# Shaping a nanobody against a DUF484 family protein

The target is a DUF484 family protein from Robiginitomaculum sp., possibly a single domain of it. The binding site is mostly helical and brings together two distant stretches of the chain, with a mix of hydrophobic, polar and charged side chains.

Target sequence: MSEEHSAAIINLDSAARLRLEGKVRRLAMERDALIQTMRTNHASTAQIHGAVLALVDARDLGMLDQRLAGHVRQSLGADVLRVLVEGLQSPDHTRAIQGAPKGLVLRVMDGHNERLGPCQAYGPDVFGTEAEALRSEMLIRINVRGREGLFALGSRDRLTYRPDHGTDLAAFLARVVERLVAAWAPA

Starting nanobody: QVQLQESGGGSVQAGGSLTLSCAASGYTDFIIGMGWFRQAPGKENEGVAAINFFGGITTYADSVKGRFTISRDNAKDTVYLRMNSLKPEDTAIYYCASSTFDLERLSFKVYWGQGTQVTVSS

Here is the predicted structure of the unmutated complex.
Amino acid sequence: MSEEHSAAIINLDSAARLRLEGKVRRLAMERDALIQTMRTNHASTAQIHGAVLALVDARDLGMLDQRLAGHVRQSLGADVLRVLVEGLQSPDHTRAIQGAPKGLVLRVMDGHNERLGPCQAYGPDVFGTEAEALRSEMLIRINVRGREGLFALGSRDRLTYRPDHGTDLAAFLARVVERLVAAWAPA
Amino acid sequence: QVQLQESGGGSVQAGGSLTLSCAASGYTDFIIGMGWFRQAPGKENEGVAAINFFGGITTYADSVKGRFTISRDNAKDTVYLRMNSLKPEDTAIYYCASSTFDLERLSFKVYWGQGTQVTVSS
Repeated sequence: MSEEHSAAIINLDSAARLRLEGKVRRLAMERDALIQTMRTNHASTAQIHGAVLALVDARDLGMLDQRLAGHVRQSLGADVLRVLVEGLQSPDHTRAIQGAPKGLVLRVMDGHNERLGPCQAYGPDVFGTEAEALRSEMLIRINVRGREGLFALGSRDRLTYRPDHGTDLAAFLARVVERLVAAWAPA
Repeated sequence: QVQLQESGGGSVQAGGSLTLSCAASGYTDFIIGMGWFRQAPGKENEGVAAINFFGGITTYADSVKGRFTISRDNAKDTVYLRMNSLKPEDTAIYYCASSTFDLERLSFKVYWGQGTQVTVSS
């Protein structure tokens, strides 16, 4: 886990240094316990931790986008990953994080919080030009400071996202992502 | 905060069985996985078994494979360690641990139980 206040260490007074030293000791103990847990856990748990760390260590929206399009997408087994937010002006040069017109989430999700299965007719509205190659999808509603959004995964393989599959990992990551996007989106 | 409550420890003869349980309560965060660690007198802490809360994948230390089984009650955030064919070298304090992610702090947290004694006599 990256240090919460690493940039502030240089300018700290004596009392602040003591508090930081206490935080570092606690984090080291937590890291050591996590390492021991990972030694007894399956490799997939290590991948979950890695994906989350890639997200929380992103320093800005652009880096978050790169981590979503790369490491996080790969960890989820997706060919395409999108994070759509209604009313957000799409940032320049992003692949994953995009703005969406108001009403898209209601139209696509029809009141459901999660959908898995064969790609639907709304595919181009969610995945853009990549939609034609996709065969299965997982869509999870998110909320970014009150704005409706989607955490969307697409696969060229129709068996990747089946209706009887669980969404637990993707839903967890969607909760993390909505908070991180909210941190950088305009008020 | 989060509390882990262990139960099921005790004394048993070699070849016997015990089942430990660990119930998590007070969680407002995501549980990534739960597991059991043990420490025998004069020895280092050893991971025994763990279960992933995403897909239910289990792992075991080589020393307990085939004898111990970890399982989860999906509805209750409770894990069980069924220990069969116990040997004197399994004697230790067994600790439950939970790996969680705190959404408010955006950080991993690990919680530990108080430990429960397992004693296997020859």

All structures and binding effects described here are computer predictions, not laboratory measurements. Residues are numbered sequentially along each chain, not by an antibody scheme. Substitutions are always in the nanobody, and each design is compared with the parent sequence, the best one up to that point.

## The CDR3 loop

What follows from F101I+F108T? In the binder, F101 rests against the target's V52, V56, F172 and V176, and F108 against its H49, V52 and L53. Predicted affinity falls sharply. No reliable binding pose emerges. Smaller, branched side chains probably cannot cover this largely hydrophobic surface, though the pair does not separate their effects.

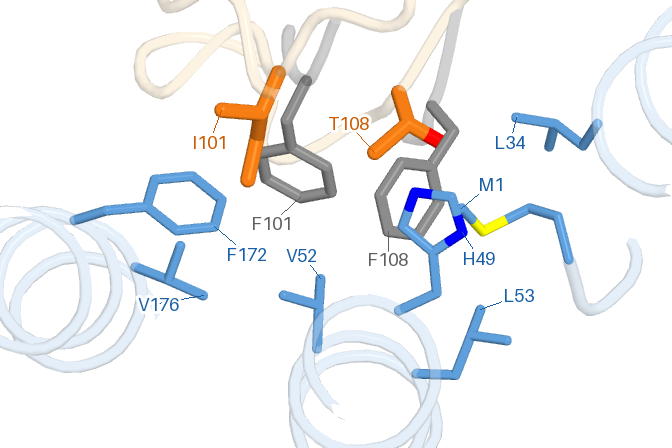
F101I+F108T overlaid on the earlier pose near target H49, V52, L53, F172 and V176, with old side chains gray, new ones orange and target residues blue. Here and below, any dashes link polar atoms that lie close in one sampled model; the text goes by what most predictions agree on, which may be fewer bonds.

How does L103P fare, given that L103 lies against target R175, V176 and R179? The design is predicted to bind far more weakly. Its placement on the target is uncertain. Proline has less reach than leucine and constrains the backbone, so it may both remove packing and distort CDR3.

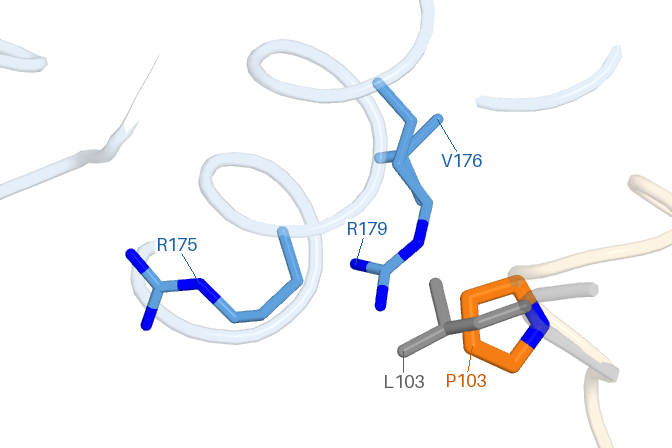
L103P with target R175, V176 and R179.

What does S99E do, where the serine hydrogen-bonds to target H49? Predicted affinity rises, and S99E is carried forward. The glutamate keeps that bond, packs against H49 and forms a salt bridge with target R39. The pose shifts, bringing binder F37 against target L34 and M38, and binder V110 against target I35. A longer, negative side chain likely helps by reaching the positive arginine.

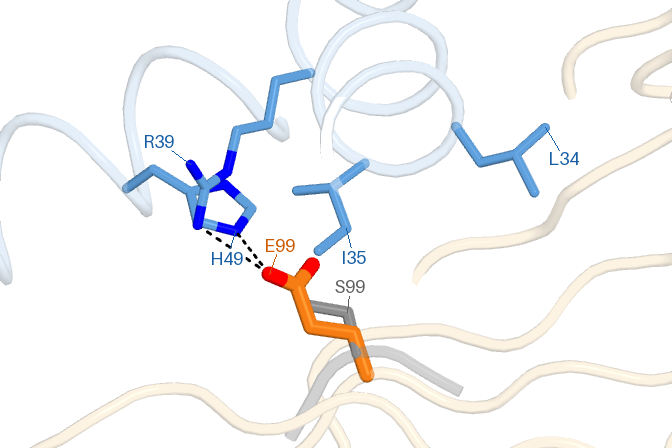
S99E with target L34, I35, R39 and H49.

## CDR1, the I35 region and nearby CDR3 positions

What is the effect of F30V+G33F? Binder F30 touches target F172 and R175, while G33 has no consistent contact. The predicted effect is positive, and both substitutions join the parent sequence. V30 retains only F172, but F33 settles against target I35, M38 and T45. Elsewhere, binder L103 gains a backbone hydrogen bond to target R179. The new ring plausibly fills space that glycine leaves empty, although this design alone cannot apportion the gain.

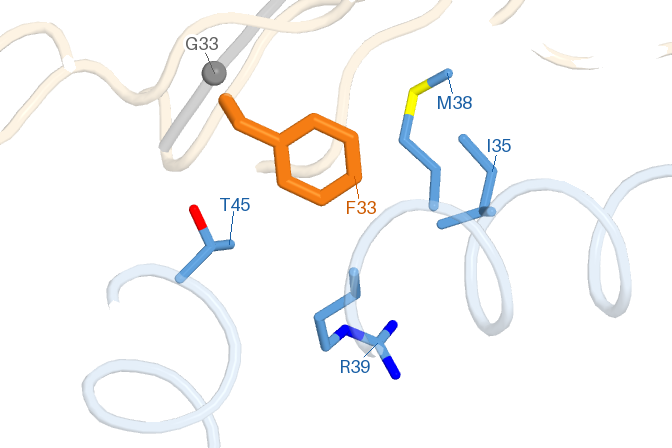
G33F with target I35, M38, R39 and T45.

How does I51M+V110F compare? Binder I51 only grazes target H42, and V110 sits against target I35. Predicted affinity falls. M51 makes no steady contact. F110 still touches I35, but binder F33 and F37 lose it, and F37 also loses target M38. The larger ring may displace its neighbors, though I51M could contribute too.

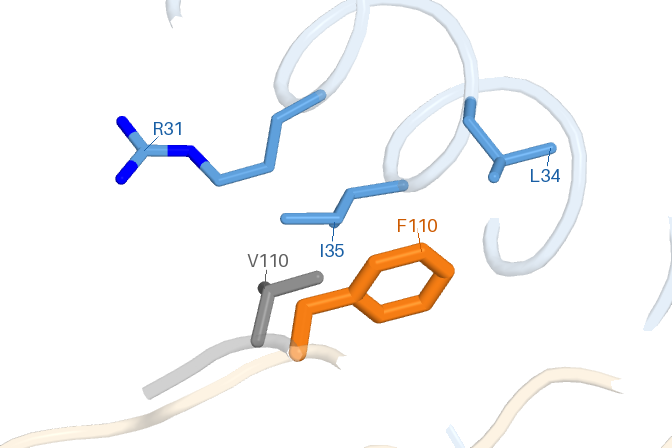
V110F with target R31, L34 and I35.

What happens with K109L, at a lysine with no steady target contact? Predicted affinity is essentially unchanged, and the parent sequence stays. The leucine finds no partner either, so its hydrophobicity apparently has nothing to act on.

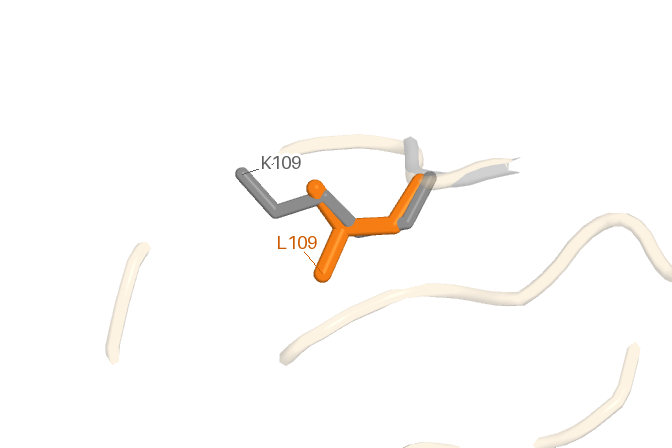
K109L, with no target residue near enough to draw.

What about R105E, which reverses the charge of another residue lacking steady contact? The predicted effect is neutral, and the arginine is kept. E105 also stays clear of the target, probably too far away for its charge to matter.

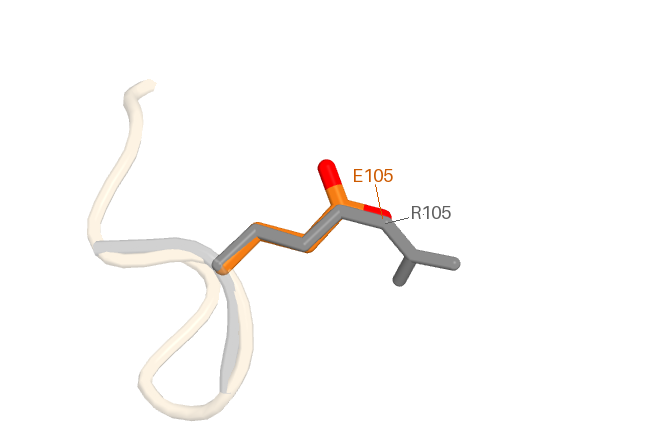
R105E, with no target residue within drawing range.

What comes of F33A, replacing the ring that meets target I35, M38 and T45? This design is predicted to bind more weakly. Alanine holds none of those contacts. Changed on its own, position 33 thus shows a preference for the ring, supporting the idea that G33F contributed to the earlier gain.

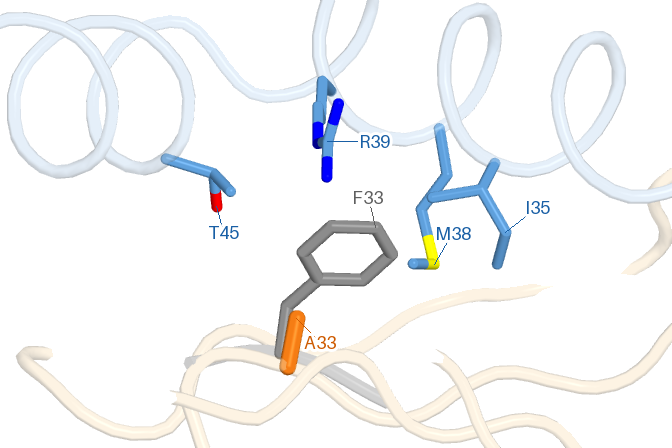
F33A with target I35, M38, R39 and T45.

## CDR2 beside the target's H42

How does N52E perform? Binder N52 lies against target H42 and hydrogen-bonds to S44. The predicted effect is negative. Yet glutamate forms hydrogen bonds with target H42, S44 and T45. Meanwhile, binder I57 loses its packing and backbone bond to H42, and binder F101 loses target V56. The longer side chain may gain its bonds at its neighbors' expense, and partly burying a charge may add a cost.

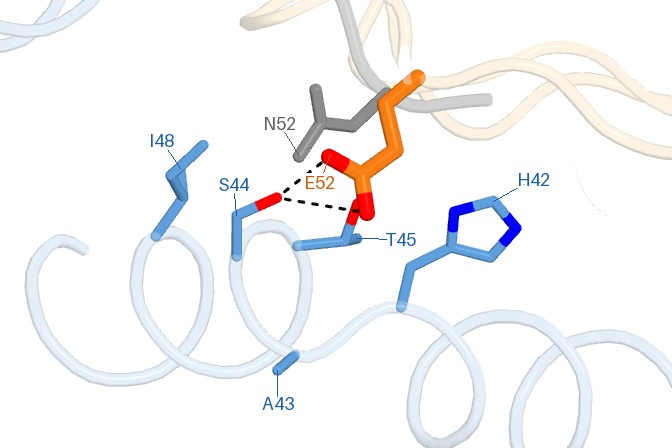
N52E with target H42, A43, S44, T45 and I48.

What does I57D bring, where the isoleucine packs against target H42 and bonds to it through the backbone? The design is predicted to bind more tightly and becomes the parent sequence. Aspartate preserves the backbone bond, and it touches and hydrogen-bonds to target S44, although binder N52 no longer packs against H42. A short hydrogen-bond acceptor seems to suit this polar edge better than a hydrocarbon.

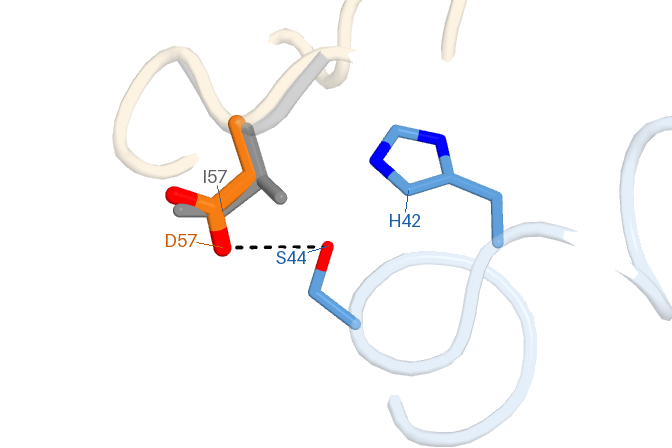
I57D with target H42 and S44.

## The surface from M38 to L53

What results from F108S, at the phenylalanine covering target H49, V52 and L53? Predicted affinity drops steeply. Serine only brushes H49, while binder I32 loses target F172 and binder F101 loses target V56. The ring probably both covers its own patch and steadies the packing around it.

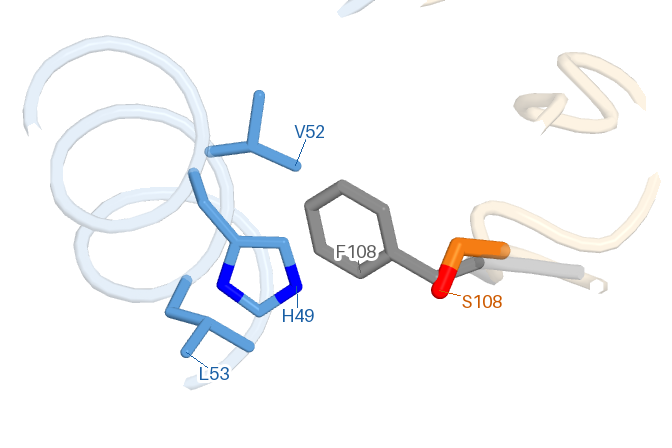
F108S with target H49, V52 and L53.

How does A50K fare, where the alanine sits against target M38? The predicted effect is strongly negative. The pose shifts, and lysine makes only glancing contact with target T45. Binder F33 loses M38, framework N45 loses target L34, and binder D57 loses its backbone bond to target H42. There is probably too little room here for a long, charged side chain.

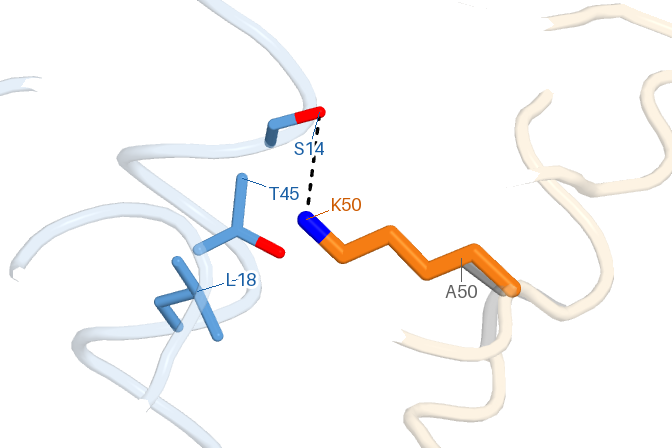
A50K, with the old binder overlaid on the new pose and target S14, L18 and T45 drawn.

What happens when F108V puts valine in place of the ring on target H49, V52 and L53? The design is predicted to bind much more weakly. Valine makes no steady contact, and binder I32, D57 and W112 each lose packing. Hydrophobicity alone appears insufficient without the reach and broad face of phenylalanine.

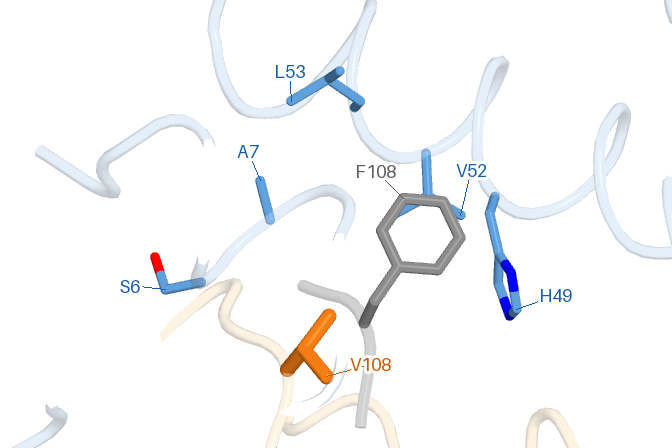
F108V with target S6, A7, H49, V52 and L53.

What does D57I+E99Y do? Binder D57 bonds to target H42 and S44, and E99 forms the salt bridge with target R39. Predicted affinity falls. I57 just grazes S44, while Y99 packs against target M38 and H49 and hydrogen-bonds to H49. These contacts apparently fail to replace the lost polar ones, but either substitution could be responsible.

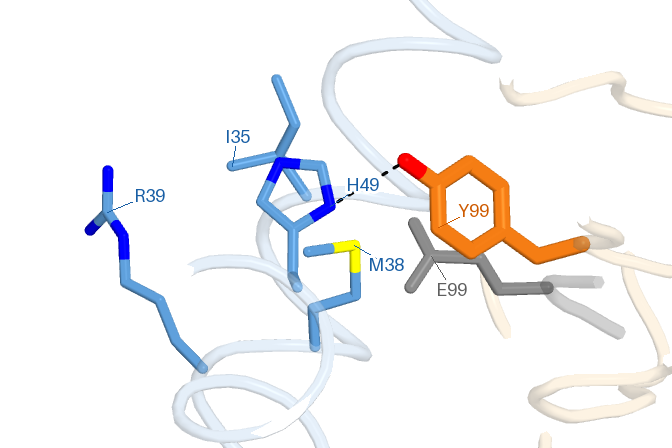
E99Y with target I35, M38, R39 and H49.

How does A50H+A97Y turn out? Binder A50 rests on target M38, and A97 lightly touches target I35. Predicted affinity falls by a wide margin. In a shifted pose, H50 hardly reaches target T45 and Y97 has no steady contact. Binder F33 loses target I35 and M38, and F37 loses target L34. Crowding at position 50 would fit the A50K result, though the tyrosine may share the blame.

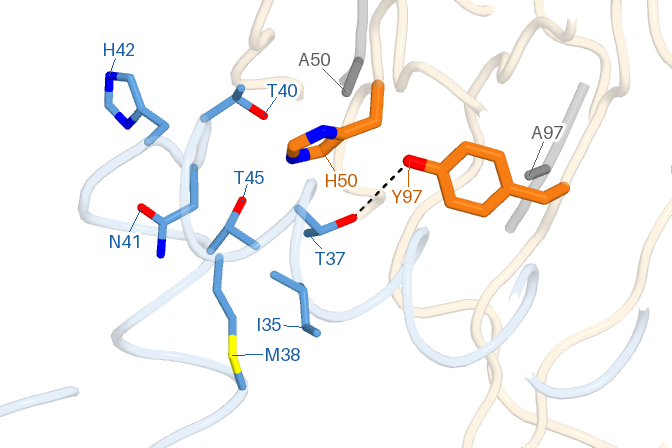
A50H+A97Y with target I35, T37, M38, T40, N41, H42 and T45.

What follows from F108Q, which offers glutamine to the ring's partners, target H49, V52 and L53? Far weaker binding is predicted. No dependable pose is found. Glutamine is longer than serine or valine, but it is flexible and polar, and likely no substitute for a flat hydrophobic ring.

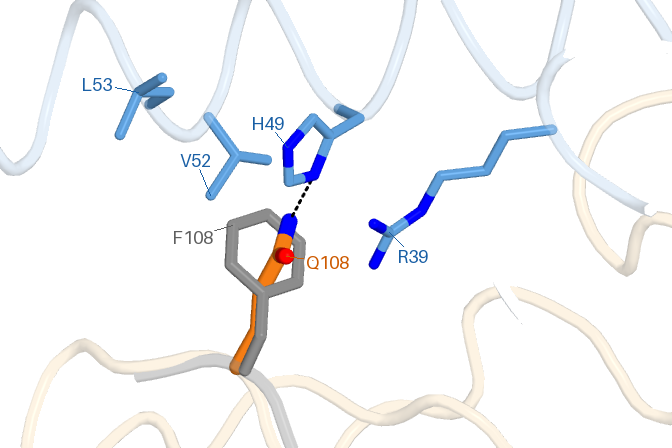
F108Q with target R39, H49, V52 and L53.

What is the effect of N52I, where the asparagine now hydrogen-bonds to target S44 and T45? Predicted affinity declines. Isoleucine cannot make those bonds and only skims target H42, T45 and I48. Binder D57 also loses its backbone bond to H42 and its packing on S44. Together with N52E, this suggests that the position needs a compact, neutral polar group.

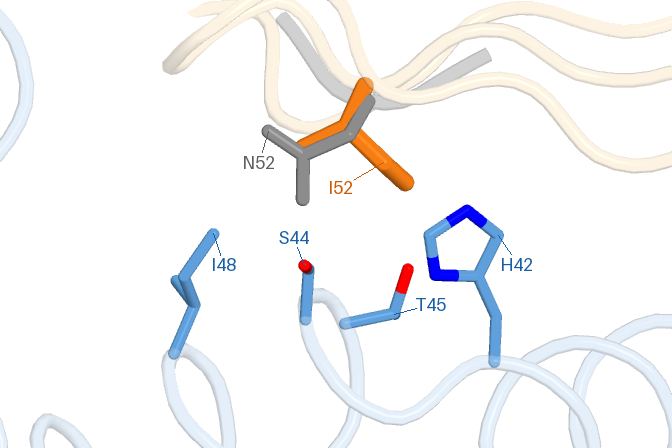
N52I with target H42, S44, T45 and I48.

How does E99Y do alone, replacing the glutamate paired with target R39? The predicted effect is negative. Tyrosine packs against target I35, R39 and H49 and hydrogen-bonds to R39 and H49, while binder I32 loses target F172. Even with these extra contacts, a neutral ring seems not to match the charge pairing of glutamate.

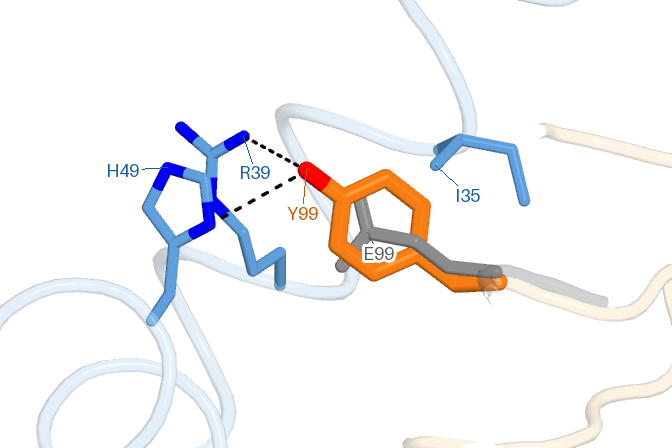
E99Y with target I35, R39 and H49.

## The resulting interface

The best design overall is F30V+G33F+I57D+S99E. It is predicted to bind far more tightly than the starting nanobody, and its interface is modelled with confidence.

Final sequence: QVQLQESGGGSVQAGGSLTLSCAASGYTDVIIFMGWFRQAPGKENEGVAAINFFGGDTTYADSVKGRFTISRDNAKDTVYLRMNSLKPEDTAIYYCASETFDLERLSFKVYWGQGTQVTVSS

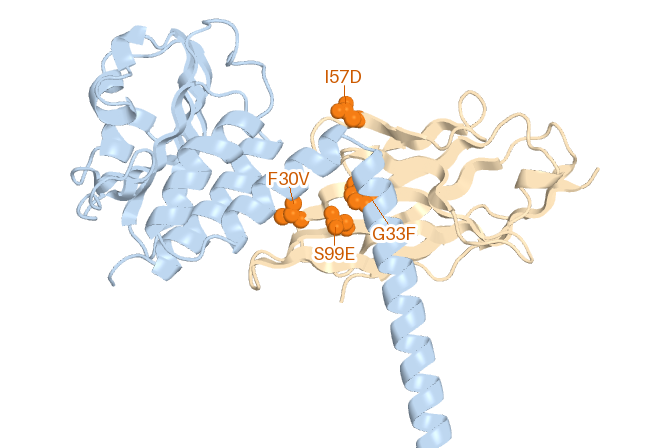
The whole final complex, with the target pale blue, the binder pale orange and side chains that differ from the start as orange spheres.

## What this target wants

The predictions favor large hydrophobic side chains in CDR3. Binder F108 covers target H49, V52 and L53, and every replacement tried is strongly disfavored. Binder L103 lies along target R175, V176 and R179, where proline should be avoided. Binder F101 and F54 also pack around target F172, though neither is tested alone. In CDR1, a ring at position 33 is favored against target I35, M38 and T45.

The preferred polar contacts are specific: glutamate at binder position 99 for target R39, asparagine at 52 for target S44 and T45, and aspartate at 57 for target H42 and S44.

The predictions also favor keeping binder position 50 small and, less certainly, avoiding extra bulk at 97 and 110. The changes tried at 105 and 109 make little difference. Added contacts are not enough in themselves, particularly when they cost a salt bridge or a neighbor's packing.